# Shaping a minibinder against COX assembly mitochondrial protein

The surface covered by this binder was largely helical, with an oily patch of valine, leucine, methionine and isoleucine beside a stretch rich in arginine and lysine. It belongs to COX assembly mitochondrial protein from Cebinae, the capuchin monkeys. The structures here were computed rather than measured, so every effect on binding is a prediction.

Target: MALDPADQHLRHVEKDVLIPKKMREKARERCSEQIQDFTKCCKDSGVLMVIKCRKENSALKECLTAYYTDPAFYEECKMEYLKEREEFRRTGIPAKKRLQKLPTSM

Starting binder, 88 residues: GEEVEKLIIKLVRITARDVRELIRQIEGQRDKEIRRILLEQLEFYNQILPELLDEVESGIENEETAAELAKKIRKVRRAVRRVLREYR

At the start, the binder's first helix laid L7, L11 and I14 against target L48 and I51, while its D18 paired with target R54. The second helix ran from target R24 and Y68, past N57, to F38, V47 and M49. Each mutant was built on the current lead and compared with it.

## 1. D31->N

D31->N strengthened predicted binding. In the loop between the binder's first two helices, aspartate had made no steady target contact, and asparagine only grazed target Y68. So faint a contact explains little, though shedding a negative charge may have helped. This mutant became the current lead.

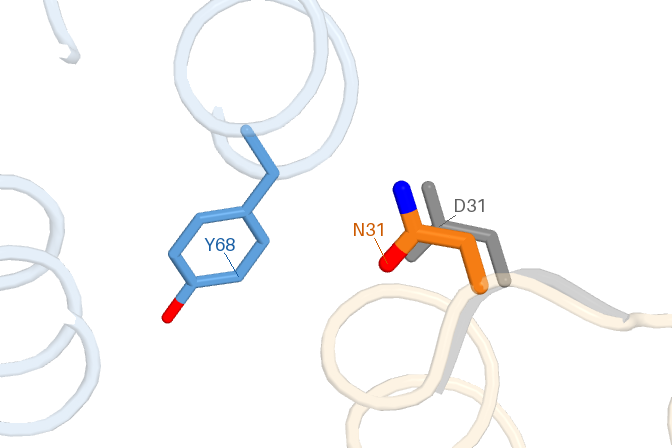
D31->N near target Y68, with the old side chain gray, the new one orange and target residues blue. Here and below, any dashes link polar atoms that lie close in one sampled model; only those that persist from model to model count as bonds in the text.

## 2. E51->G

What E51->G did, basically, was leave modelled binding as it was. Glutamate and glycine in this second-helix position both just brushed target V47, suggesting that the side chain contributed little. The mutation was dropped.

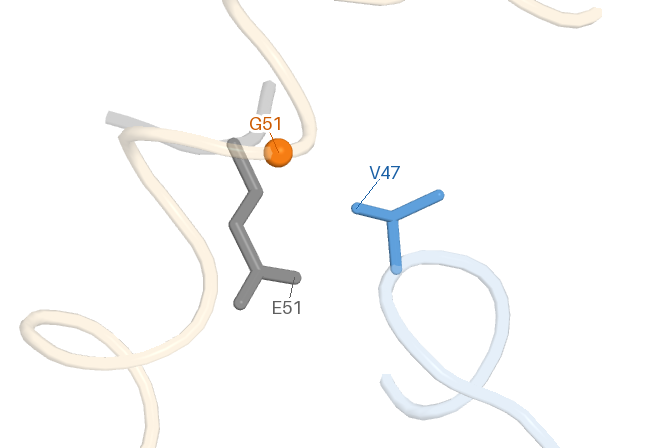
E51->G beside target V47.

## 3. I37->L

For the I37->L mutant, predicted affinity rose relative to the current lead. Isoleucine in the second helix had packed against target L64 and Y68, whereas leucine lay against K61 and L64. Leucine branches farther from the backbone, which may suit both the helix and this nonpolar spot. The mutation was kept.

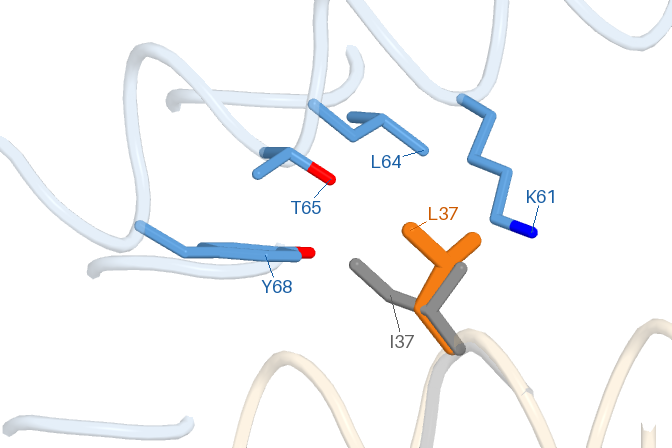
I37->L among target K61, L64, T65 and Y68.

## 4. E33->N

With E33->N, affinity was expected to increase. Near the start of the second helix, glutamate had formed a salt bridge with target R24 and rested on P20 and Y68. Asparagine hydrogen-bonded to R24 and the P20 backbone, and packed against R24 and Y68.

Nearby, binder N31 gained a hydrogen bond to the target's Y68 backbone, and binder I34 shifted from target T69 to Y68. A shorter, uncharged residue perhaps let this whole corner settle better. The mutation joined the current lead.

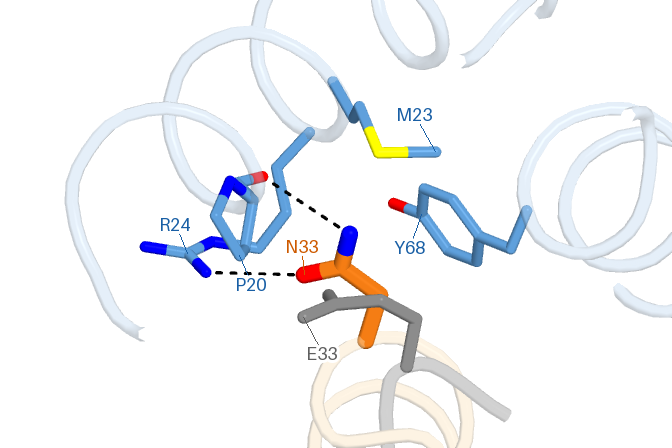
E33->N with target P20, M23, R24 and Y68.

## 5. K71->R

For predicted binding, K71->R was inconsequential. This position lay in the binder's third helix, where neither positive side chain held a contact with the target. Lysine stayed.

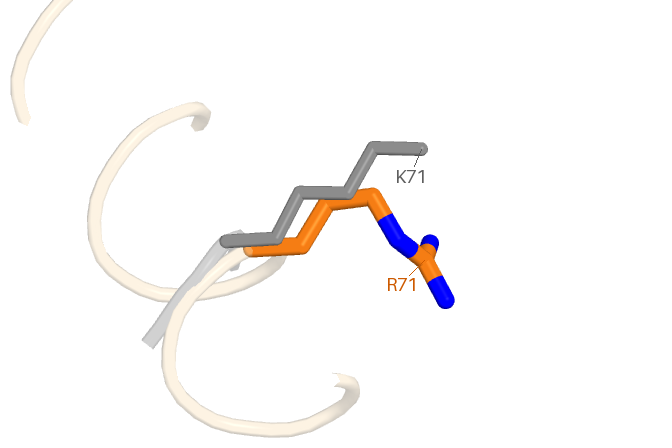
K71->R, with no target residue close enough to be drawn.

## 6. L11->M

L11->M left computed binding essentially unchanged. Leucine in the first helix had touched target L48 and I51, and flexible methionine also reached V47 and V50. Binder I14, I34 and E55 picked up contacts too. Leucine apparently covered the oily patch well enough already, and it was retained.

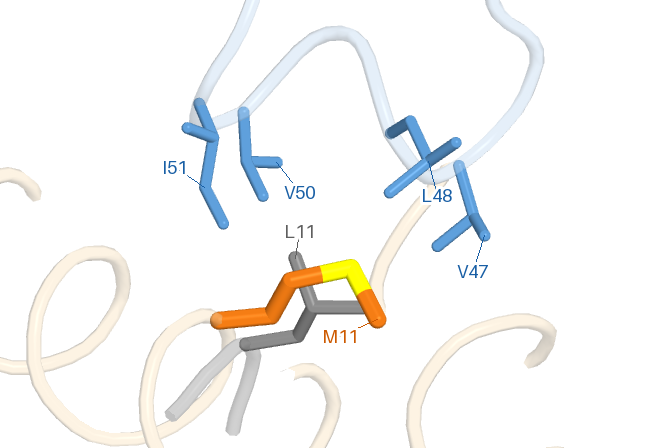
L11->M against target V47, L48, V50 and I51.

## 7. Q41->H

What Q41->H did was sharply reduce predicted binding. Midway along the second helix, glutamine had hydrogen-bonded to target N57 and leaned on K61. Histidine kept the bond but lost the K61 contact, while binder I14 gained one with target I51. These shifts hardly explain so large a drop, but a rigid ring may fit poorly here. The mutation was discarded.

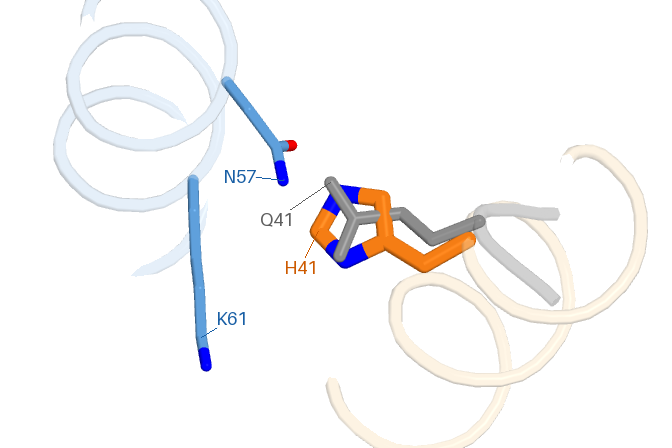
Q41->H beside target N57 and K61.

## 8. Q25->S

For the Q25->S mutant, modelled affinity stayed level with the current lead. By now this first-helix glutamine only skimmed target K61, and the shorter serine made no steady contact. There was evidently little to lose, and Q25 remained.

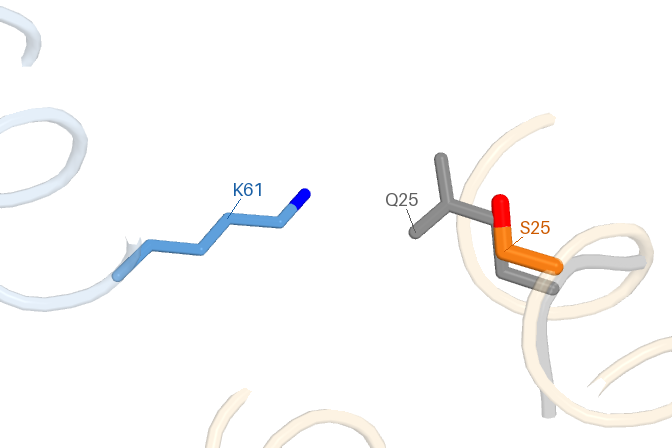
Q25->S near target K61.

## 9. L37->F, I48->V and S58->A

With L37->F, I48->V and S58->A together, all in the second helix, affinity was expected to stay put. Phenylalanine added target L60 and K61 to the L64 contact that leucine had at this stage. Valine kept target M49 but lost V47, and position 58 made no steady contact either way. A gain and a loss may have cancelled, or neither mattered. None was adopted.

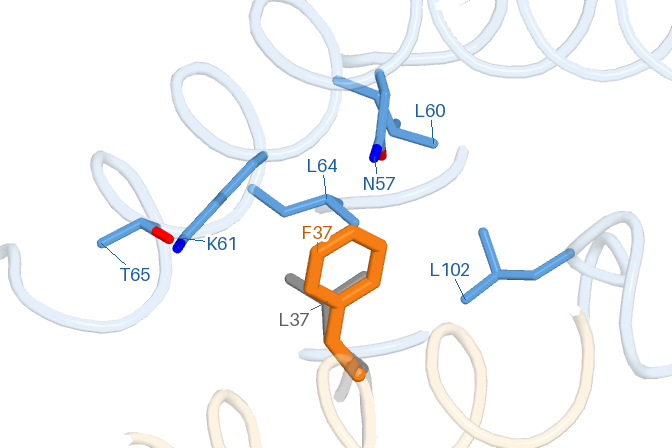
L37->F among target N57, L60, K61, L64, T65 and L102.

## 10. Q41->R

For modelled binding, Q41->R made little difference. Like histidine, arginine kept the hydrogen bond to target N57 and gave up the packing on K61. Losing that packing was therefore unlikely to be histidine's whole problem, and flexibility seemed the better explanation. Glutamine stayed.

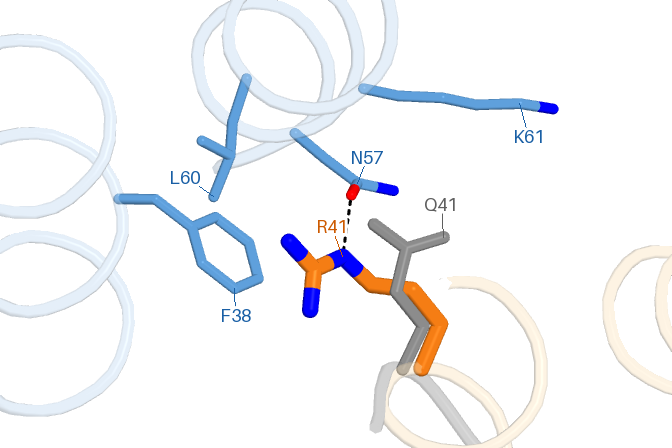
Q41->R with target F38, N57, L60 and K61.

## 11. R36->Q, L37->F and K72->L

R36->Q, L37->F and K72->L together left predicted binding about the same. In the second helix, glutamine still rested on target R24 but removed the like-charge pairing, and phenylalanine again spread from target L64 to L60 and K61. Third-helix position 72 stayed out of contact. Binder K32 also gained a salt bridge to target D16, and binder E51 packed against V47. The contacts don't explain why these apparent gains brought nothing, and the set was dropped.

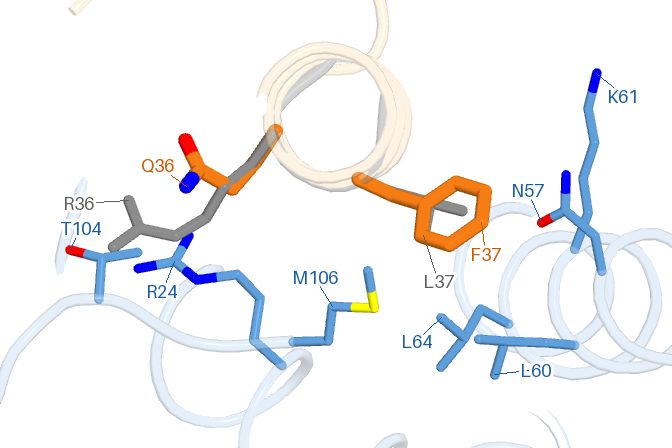
R36->Q and L37->F with target R24, L60, K61, L64 and M106.

## 12. I14->E

What I14->E did, in essence, was leave computed binding where it stood. This first-helix position exchanged packing on target V50 for a salt bridge with R54. At the border between oily and charged surface, either chemistry seemed acceptable. Isoleucine was retained.

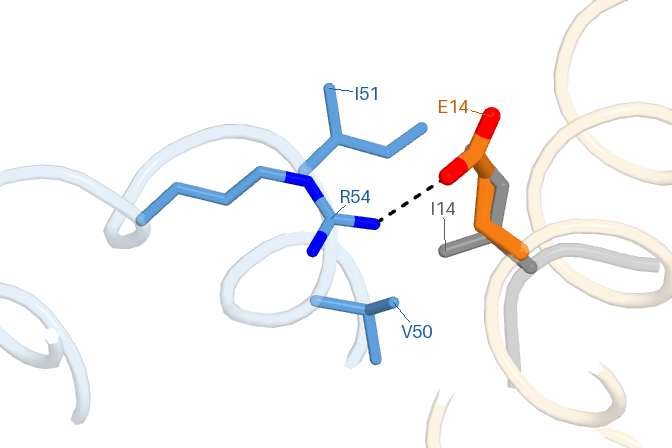
I14->E near target V50, I51 and R54.

## 13. L38->Y, E51->R and E57->R

For the mutant combining L38->Y, E51->R and E57->R in the second helix, predicted affinity held level. Tyrosine turned a glancing contact with target K61 into packing. Arginine at 51 settled on target G46, where glutamate had brushed G46 and V47, and position 57 stayed clear. Binder I48 also reached target V50. The added contacts were probably peripheral, and none of the mutations was kept.

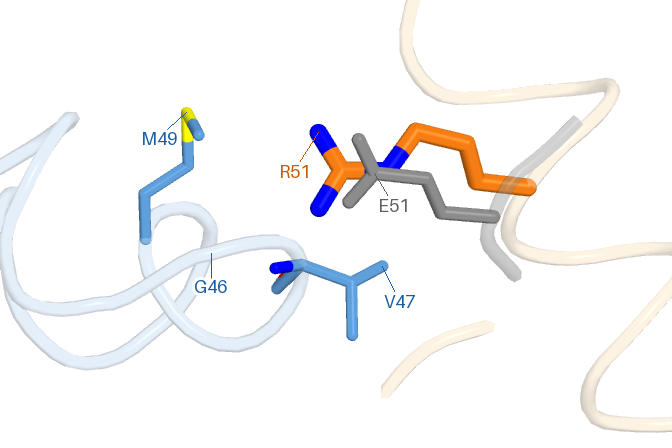
E51->R beside target G46, V47 and M49.

## 14. N33->L

With N33->L, affinity was expected to hold steady. Leucine gave up the hydrogen bonds to target P20 and R24 and packed against P20, M23 and Y68. Binder E40 gained a salt bridge with R24, and binder F44 touched target C42. Packing could apparently replace the polar contacts, hinting that asparagine's earlier advantage came partly from removing glutamate. N33 stayed.

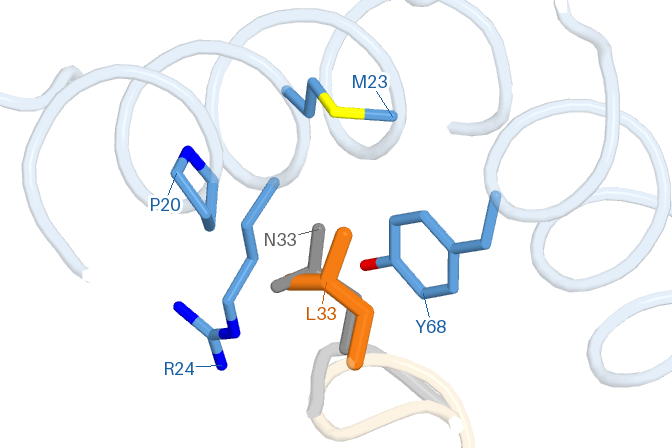
N33->L with target P20, M23, R24 and Y68.

## 15. L37->M

For computed binding, L37->M was neutral. Methionine kept target L64 and added K61, while binder R17 no longer sat near the like-charged target R54. The result fitted a site that accepts several nonpolar side chains unbranched next to the backbone. Leucine remained.

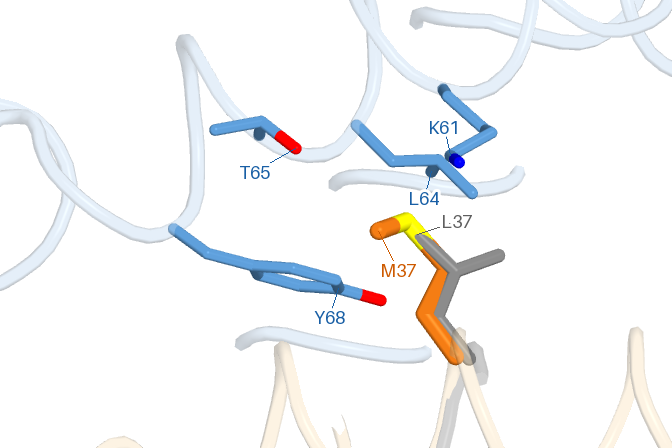
L37->M among target K61, L64, T65 and Y68.

## 16. E51->M

E51->M left predicted binding much as before. Methionine packed against target G46 and V47, which glutamate had only grazed. As with glycine, the side chain at this edge seemed to matter little, and the mutation was dropped.

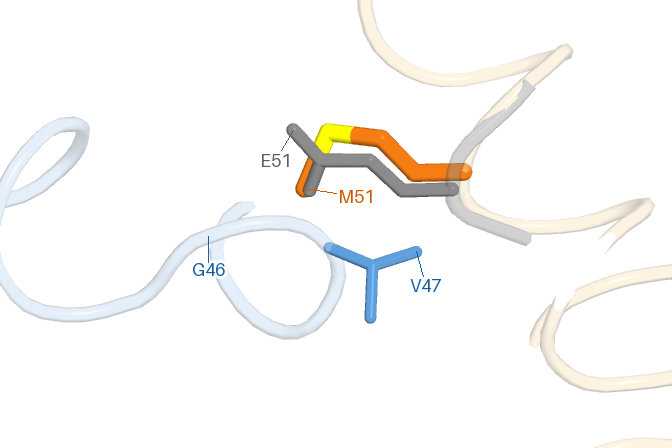
E51->M beside target G46 and V47.

## 17. K10->R, F44->I and E55->L

What K10->R, F44->I and E55->L did together was boost predicted binding. In the first helix, arginine packed against target I51, which lysine had just brushed. In the second, isoleucine kept phenylalanine's contact with target F38 and added M49 and P103, while position 55 still only skimmed V47. Binder I34 also gained target T65. Better nonpolar packing is a plausible cause, but no single mutation could be credited. All three were carried forward.

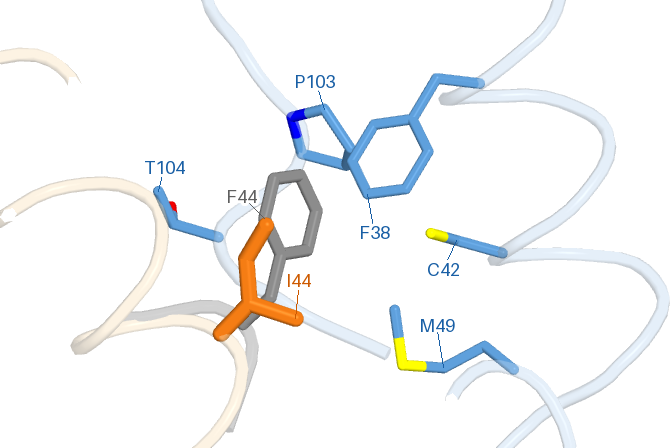
F44->I among target F38, C42, M49, P103 and T104.

## 18. E40->D

For the E40->D mutant, modelled affinity stayed level with the current lead. Glutamate in the second helix had formed a salt bridge with target R28 and rested on L102, whereas the shorter aspartate lay against M106. Binder L37 also reached M106 and binder Q41 hydrogen-bonded to target K61, but I34 lost T65. These exchanges may have balanced out, and glutamate stayed.

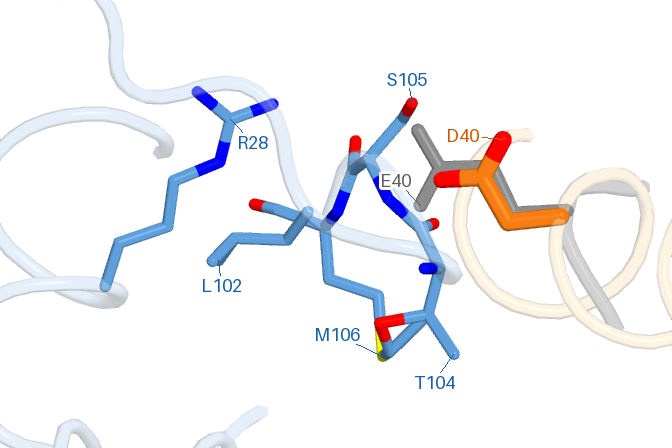
E40->D with target R28, L102, T104, S105 and M106.

## What the target wants

The best design carried K10->R, D31->N, E33->N, I37->L, F44->I and E55->L. It was predicted to bind far better than the starting binder, with a confidently modelled interface.

Final binder: GEEVEKLIIRLVRITARDVRELIRQIEGQRNKNIRRLLLEQLEIYNQILPELLDLVESGIENEETAAELAKKIRKVRRAVRRVLREYR

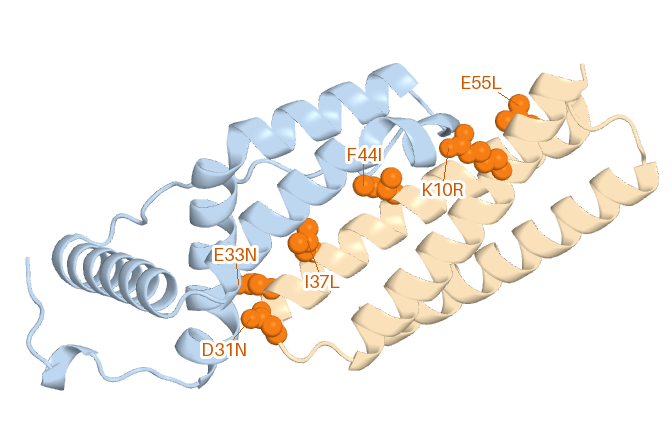
The final complex, with the target pale blue, the binder pale orange and side chains that differ from the start as orange spheres.

The predictions favored nonpolar cover for the target's oily patch: binder L7 and L11 on target L48, and binder Y45, I48 and L52 across V47, M49 and V50. Binder I44 on target F38, M49 and P103 and binder R10 on target I51 were favored only as a set with L55. Binder D18 and E40 supplied acidic partners for target R54 and R28, although the R28 pairing appeared dispensable.

Around target P20, R24 and Y68, the models preferred uncharged residues, with asparagine at binder position 31 and asparagine or leucine at 33. Against target L64, position 37 favored leucine over isoleucine, with methionine about as good. Position 41 suited a flexible hydrogen-bonding partner for target N57, either glutamine or arginine.

The clearest thing to avoid was histidine at 41, followed by a return to acids at 31 and 33. Changes at binder positions 25, 51 and 71 offered no predicted gain, and extra contacts alone often brought none either.